Researcher: The target is bacterial peptidyl-tRNA hydrolase: MDVETHDSTPGVKQVIIVNNALKLPKGKLAAQVAHAAVAAFLEADEPVQRDWLADGMPKIVLKADDEEKLLALEALAQAQAIPAYLVADAGKTVLAEGTITCLGLGPAVEDALDALTGDLKLL

The starting minibinder is: QSRLEAIVDRILDYFRRRNPARFEEYRARGDIDALFAELGDDPLFREFYRANRELFNRRFRAR

The two are predicted to dock like this:
Amino acid sequence: MDVETHDSTPGVKQVIIVNNALKLPKGKLAAQVAHAAVAAFLEADEPVQRDWLADGMPKIVLKADDEEKLLALEALAQAQAIPAYLVADAGKTVLAEGTITCLGLGPAVEDALDALTGDLKLL
Amino acid sequence: QSRLEAIVDRILDYFRRRNPARFEEYRARGDIDALFAELGDDPLFREFYRANRELFNRRFRAR
């Protein structure tokens, strides 16, 4: 195993942010988070995808107070070229059609994600 | 449609859903600055809007 300082890639992770104002049943919430994880992964560059997969797909799930925060974070992620995917409800639940349920960010460098989401709490 | 345009459209759709009557009032007179001043609570929206104002105007008018 080579010395990590020789030519190492910075750590990568994925952050998924749930719209905590919604009262989603656990199964629905899990499905929405899974959707965000896959879709955001597909937006990442191939080398980042490989590093994340090799690292065991590290991810954390955070919460935001409302849909507006998720839209703002998506806009900021776009400005920083961070992979992002908003998941919307298709209107098959009690939620209004188009309700944003969660946002997937990354895989991306941990420091960039922490700068974006560091003030949010764990779900 | 580009990713940036999609984000702009989602933000505009959010404002419309939040207050359809006020959204339509601003759309009819073409005053997107007033829309953001009234309906954009998050400071990040305002920063993003300033950076992309012409795109917002174009997408707003196309609605």
């Amino acid at each position: 195993m080579d010395v990590e300082t020789h030519d190492s890639t910075p750590g990568v992770k994925q952050v998924i942010i749930v719209n905590n104002a919604l009262k989603l049943p656990k199964g629905k919430l899990a499905a929405q988070v899974a959707h965000a994880a896959v879709a955001a992964f597909l937006e990442a560059d191939e080398p980042v995808q490989r590093d994340w997969l090799a690292d065991g797909m590290p991810k954390i799930v955070l919460k935001a107070d409302d849909e507006e925060k998720l839209l703002a974070l998506e806009a900021l992620a776009q400005a920083q070229a961070i992979p992002a995917y908003l998941v919307a409800d298709a209107g098959k639940t009690v939620l209004a059609e188009g309700t944003i349920t969660c946002l997937g960010l990354g895989p991306a460098v941990e420091d960039a994600l922490d700068a974006l989401t560091g003030d949010l709490k764990l779900l | 449609q580009s990713r940036l345009e999609a984000i702009v459209d989602r933000i505009l759709d959010y404002f419309r859903r939040r207050n359809p009557a006020r959204f339509e009032e601003y759309r009819a007179r073409g005053d997107i600055d007033a829309l953001f001043a009234e309906l954009g609570d998050d400071p990040l929206f305002r920063e993003f809007y300033r950076a992309n104002r012409e795109l917002f105007n174009r997408r707003f008018r196309a609605r």

Modeller: All structures and binding effects here are computed, and would need experiments to confirm them.

Researcher: In the first round, is the binder mutation R18K likely to strengthen binding?

Modeller: Yes, likely, so it enters the working design. Both arginine and lysine form a salt bridge from helix 1 to target Glu68. A close approach between that glutamate and binder Asp42 disappears, so reduced repulsion may explain the gain.

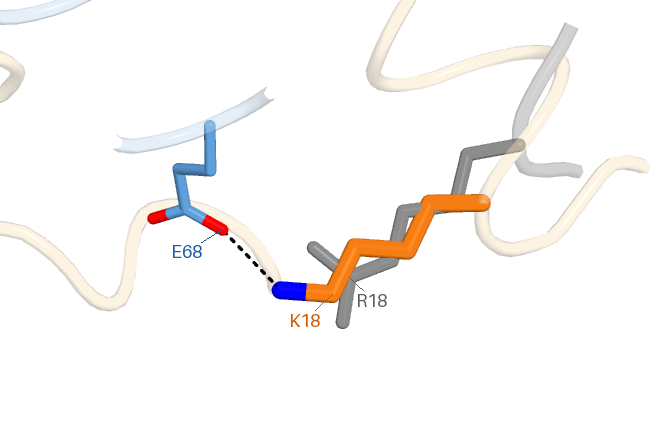
R18K beside target Glu68, with the old side chain gray, the new one orange and the target blue. Throughout, dashed lines are the polar contacts of just the one model drawn; a bond that most other predictions lack is treated as absent in the text.

Researcher: Is F48V expected to keep, gain or lose binding?

Modeller: It is likely to gain a great deal, and is carried forward. Phe48, on binder helix 4, touches only target Ala75, whereas valine nestles against Ala72, Ala75 and Leu76. The smaller side chain probably lets the helices fit more closely.

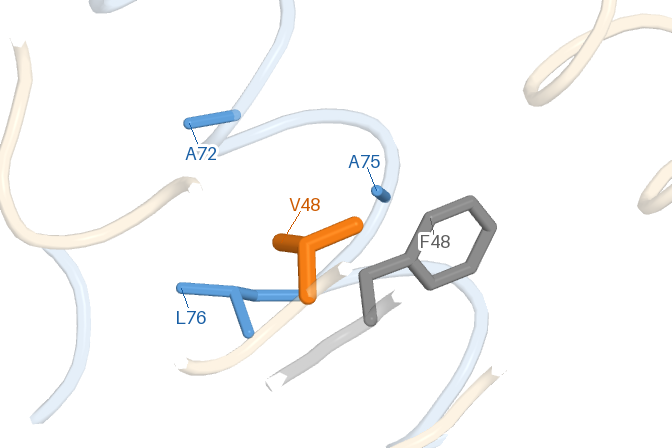
F48V with target Ala72, Ala75 and Leu76.

Researcher: Does R3E/L44F push affinity up or down?

Modeller: Sharply down, in the prediction. Binder Arg3 pairs with target Glu43 and rests on Gln78, while binder Leu44 covers target Ala72, Leu73 and Leu76. The variant cannot be placed reliably. Charge reversal or added bulk could be responsible.

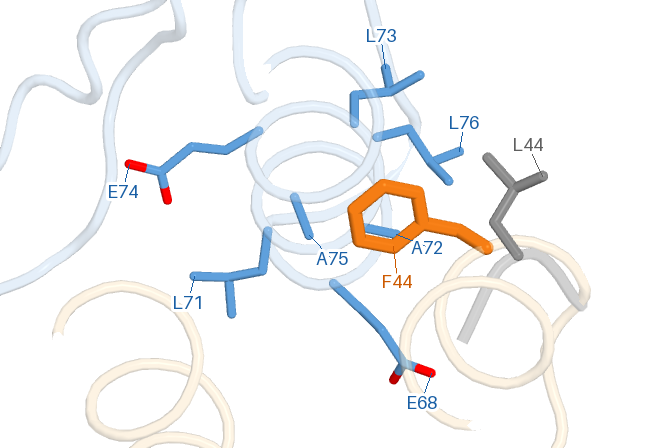
L44F overlaid on the earlier pose, with target Glu68 and Leu71 through Leu76.

Researcher: Should I11W bind worse than the working design?

Modeller: Yes, it is predicted to be far worse. Binder Ile11 only grazes target Leu71 and Ala75. Tryptophan presses on Leu71 and Ala72 and hydrogen-bonds to the Leu71 backbone, but binder Leu44, Phe45 and Val48 all lose some packing. The large ring may wedge helix 4 away.

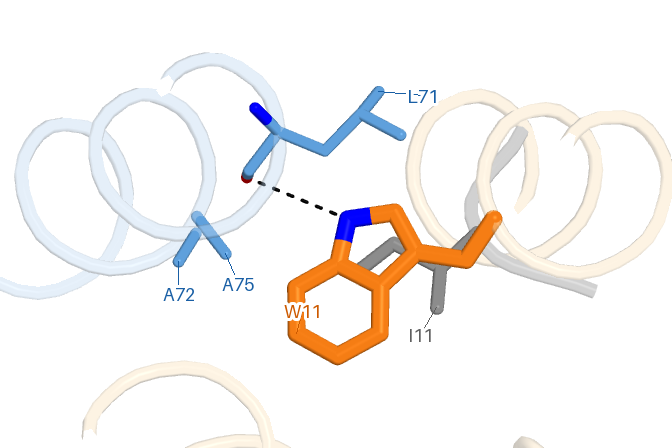
I11W with target Leu71, Ala72 and Ala75.

Researcher: Does K18D strengthen binding?

Modeller: No, predicted binding gets much weaker, and no dependable pose emerges. Aspartate cannot replace the lysine's salt bridge to target Glu68, and would probably repel that residue.

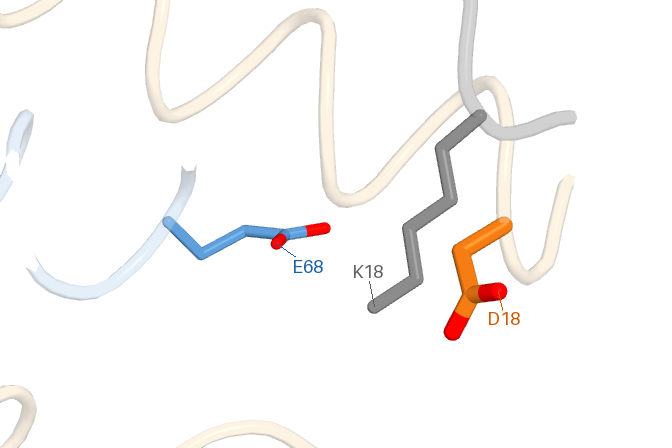
K18D with target Glu68.

Researcher: Is V48I likely to strengthen binding?

Modeller: No, it probably weakens it greatly. Isoleucine meets target Ala72, Ala75 and Leu76 just as valine does, so the contacts don't explain the loss. Perhaps the fit is too snug for an extra carbon.

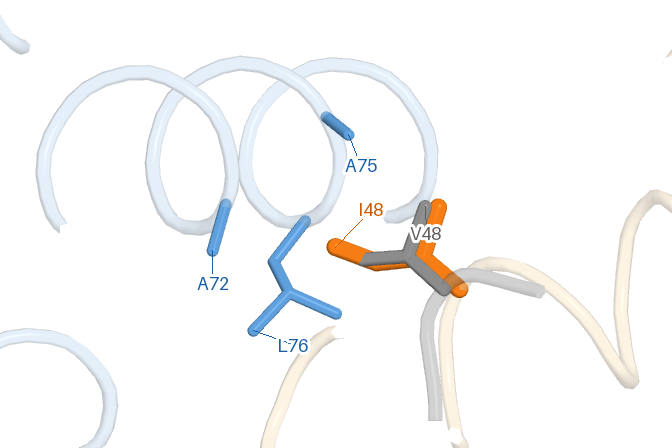
V48I with target Ala72, Ala75 and Leu76.

Researcher: Would you expect L39I to keep, gain or lose binding?

Modeller: It is likely to lose a lot. Either side chain, on binder helix 3, only brushes target Glu68, but binder Asp41 and Asp42 lose their backbone hydrogen bonds to it. Branching nearer the backbone may disturb their loop.

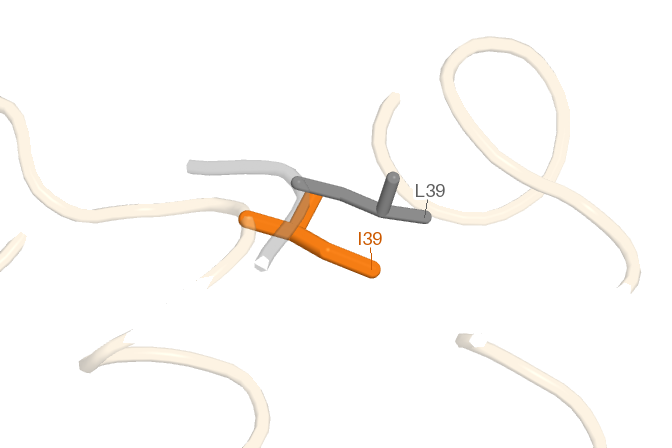
L39I, with no target residue near enough to show.

Researcher: Which way does I11L move affinity?

Modeller: Far down, as modelled. Leucine leans on target Glu68 instead of skimming Leu71 and Ala75, and the binder shifts. Its Arg3 switches from target Glu43 to Glu74, while its Arg10 and Arg17 lose their salt bridges to target Glu74 and Glu67. Isoleucine's shape seems to help align helix 1.

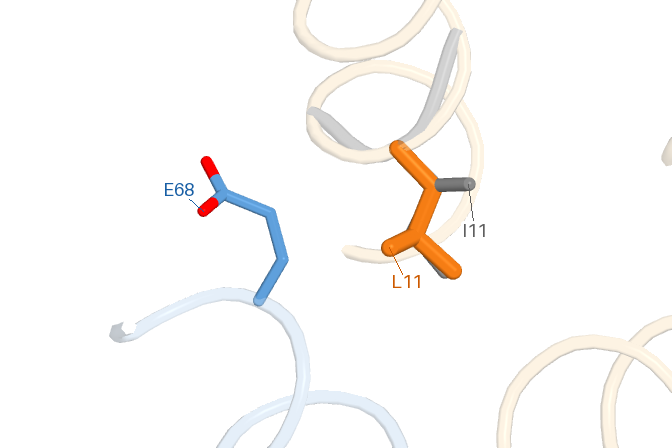
I11L with target Glu68, the old binder overlaid on the new pose.

Researcher: Should L44Q/V48Y bind worse than the working design?

Modeller: Yes, far worse by prediction, with no trustworthy placement. Binder Leu44 and Val48 together cover target Ala72, Leu73, Ala75 and Leu76. Polar glutamine and bulky tyrosine both seem ill suited to that hydrophobic patch, though this round cannot separate their effects.

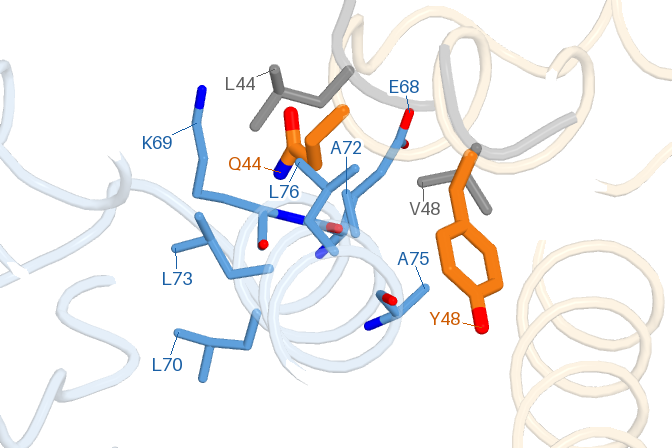
L44Q/V48Y overlaid on the earlier pose, with target residues including Ala72, Leu73, Ala75 and Leu76.

Researcher: Does I7R strengthen binding?

Modeller: No, computed binding gets much weaker. Arginine keeps isoleucine's packing against target Glu74, Ala75 and Gln78 and adds a salt bridge to Glu74. However, binder Arg3 comes off target Gln78, and binder Val48 off target Ala72. Accommodating the long side chain may cost more than the bridge returns.

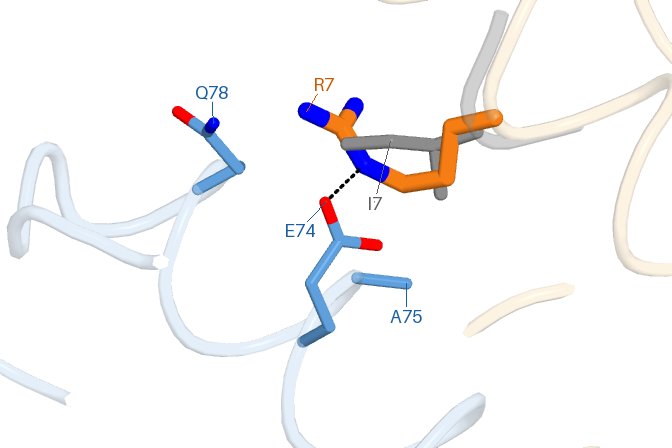
I7R with target Glu74, Ala75 and Gln78.

Researcher: Is R10F likely to improve binding?

Modeller: No, it probably weakens it severely. Binder Arg10 forms a salt bridge with target Glu74 and lies against Leu86. Phenylalanine cannot supply the charge, which may explain the loss, though its pose is uncertain.

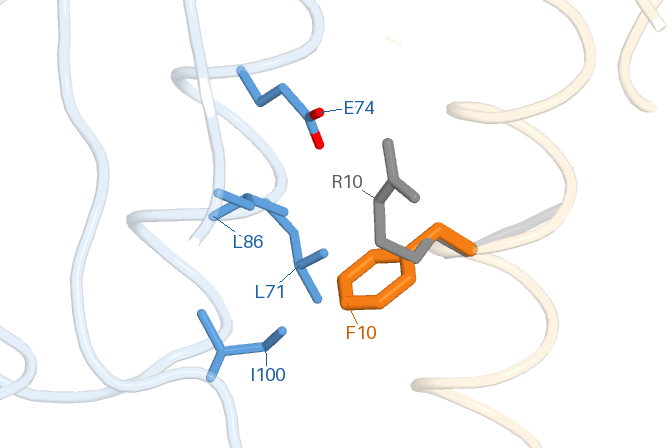
R10F overlaid on the earlier pose, with target Leu71, Glu74, Leu86 and Ile100.

Researcher: Is F45K expected to keep, gain or lose binding?

Modeller: It is likely to lose heavily. Binder Phe45 sits on target Glu68, Leu71 and Ala72. Lysine instead lies along Glu68 and Lys69, forming salt bridges with target Asp66 and Glu68. Binder Arg10 also loses its bridge, and binder Tyr14 its hydrogen bond to Glu68. The new charge pairs apparently cannot replace the ring's hydrophobic packing.

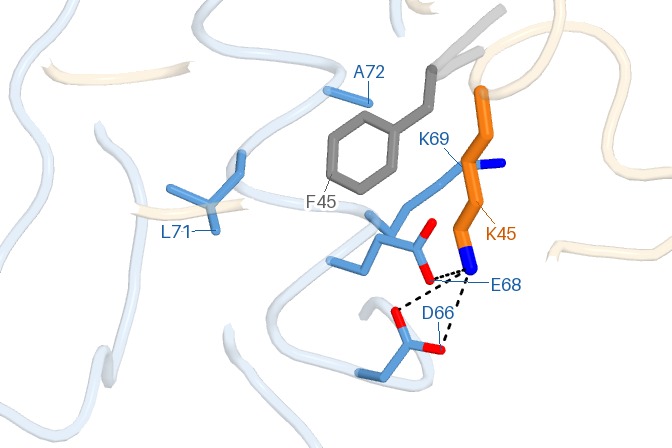
F45K with target Asp66, Glu68, Lys69, Leu71 and Ala72.

Researcher: Does L39R push affinity up or down?

Modeller: Steeply down, in the prediction. Leucine's faint touch on target Glu68 gives way to no lasting contact. Binder Asp41 loses its backbone hydrogen bond to Glu68, and binder Leu44 and Val48 lose some packing. As with L39I, this suggests that leucine supports the interface from behind.

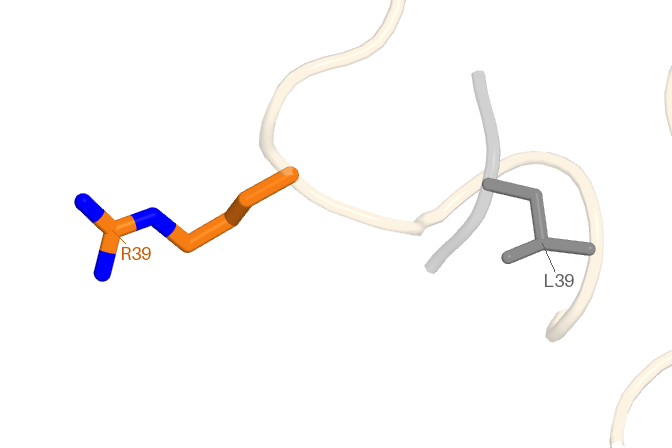
L39R, the old binder overlaid on the new pose, with no target residue in range.

Researcher: Should R3P/D41K bind worse than the working design?

Modeller: Yes, it is expected to be much worse. Proline gives up arginine's salt bridge to target Glu43 and scarcely reaches Gln78. Lysine removes a negative charge near target Glu68, but loses the backbone hydrogen bond to it. Either mutation could be to blame.

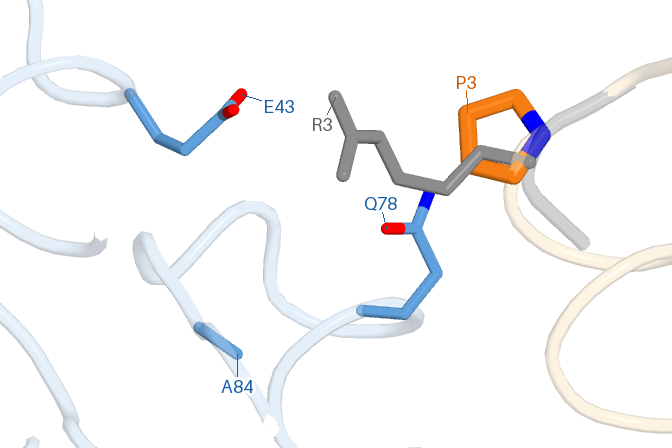
R3P with target Glu43, Gln78 and Ala84.

Researcher: Does I7F strengthen binding?

Modeller: No, modelled binding falls sharply, leaving no reliable pose. Isoleucine fits against target Glu74, Ala75 and Gln78, where a rigid ring may simply be too large.

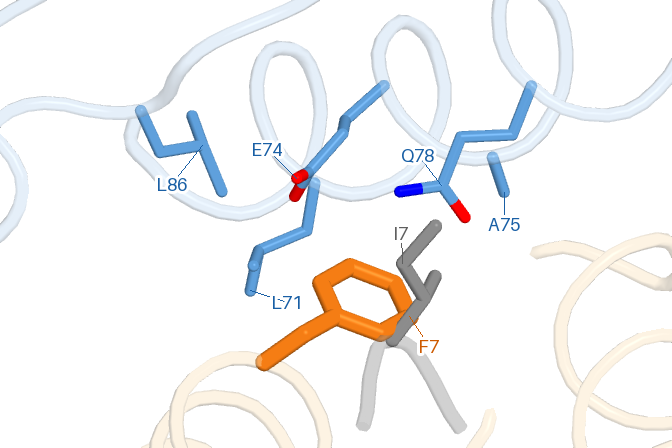
I7F with target Leu71, Glu74, Ala75, Gln78 and Leu86.

Researcher: Is I7A likely to strengthen binding?

Modeller: Yes, likely, and it joins the working design. Alanine keeps only the contact with target Ala75, but binder Leu4 now reaches target Gln78 and Ala79, and binder Arg3 settles against target Glu43. A small residue seems to let the start of helix 1 draw closer, outweighing binder Arg17's lost bridge to target Glu67.

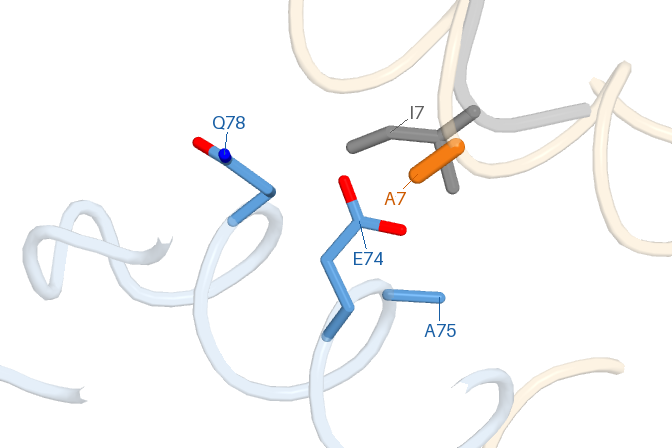
I7A with target Glu74, Ala75 and Gln78.

Researcher: Should A6R/N52Q keep, gain or lose binding?

Modeller: It is likely to gain, and both mutations are kept. Binder position 6 has no stable target contact before or after, and position 52 only grazes target Ala79 either way. The contacts neither explain the gain nor single out either mutation.

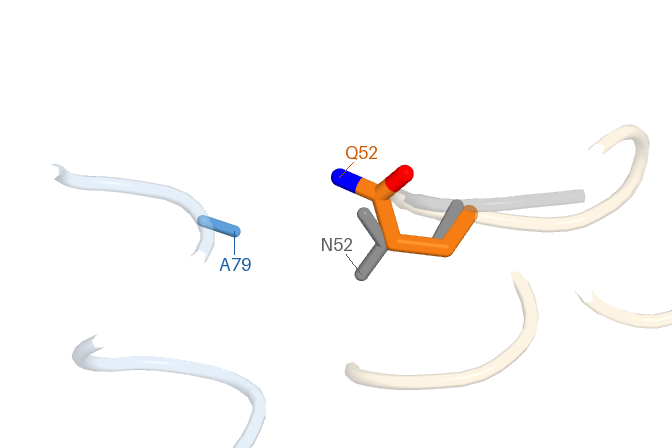
N52Q with target Ala79.

Researcher: Does R29A move affinity up or down?

Modeller: Neither, by prediction, so the working design keeps Arg29. Neither side chain engages the target from this position on binder helix 2.

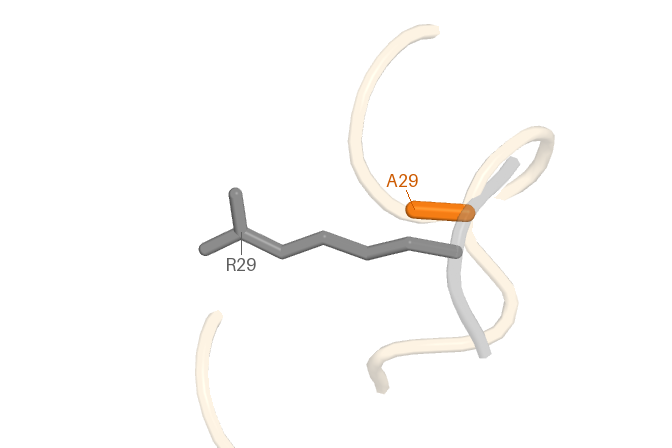
R29A, with no target residue near enough to show.

Researcher: Should D13F bind worse than the working design?

Modeller: No, it is predicted to bind about the same, and is not adopted. Binder Asp13 lies near the like-charged target Glu97, while phenylalanine makes no lasting contact. Binder Arg17 regains its bridge to target Glu67, without evident net benefit.

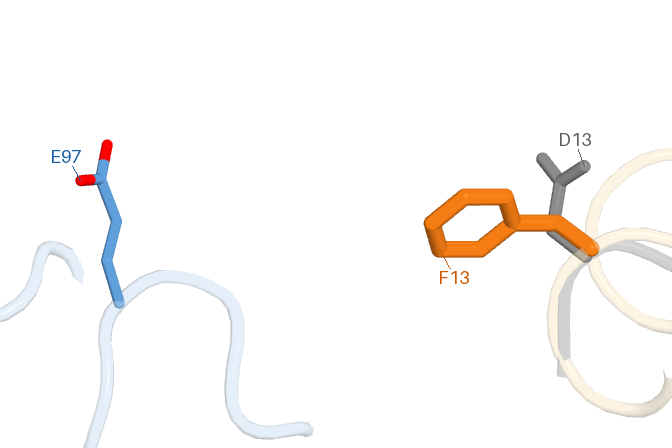
D13F with target Glu97.

Researcher: Which design comes out best overall?

Modeller: The one carrying A6R/I7A/R18K/F48V/N52Q, which has a confidently modelled interface and is predicted to bind far better than the start: QSRLERAVDRILDYFRRKNPARFEEYRARGDIDALFAELGDDPLFREVYRAQRELFNRRFRAR

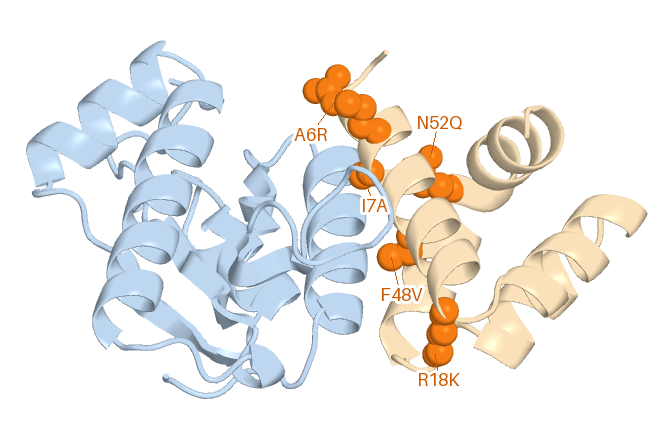
The final complex, with the target pale blue, the binder pale orange and the side chains changed from the start as orange spheres.

Researcher: What does this target want from a binder?

Modeller: The predictions favor a close hydrophobic fit over target Leu71, Ala72, Leu73, Ala75 and Leu76. On the binder, that means small side chains at Ala7 and Val48, alongside Ile11, Leu44 and the aromatic Tyr14 and Phe45. Around that patch, they favor positive binder residues facing target glutamates: Arg3 with Glu43, Arg10 with Glu74 and Lys18 with Glu68. Binder Asp41 and Asp42 add backbone hydrogen bonds to Glu68, apparently supported by binder Leu39.

They argue against extra bulk at binder positions 7, 11 and 48, lysine in place of Phe45, and giving up those salt bridges. Even swapping leucine and isoleucine at 11 or 39 is costly in the models, so judge a new contact by what the rest of the interface loses to make room for it.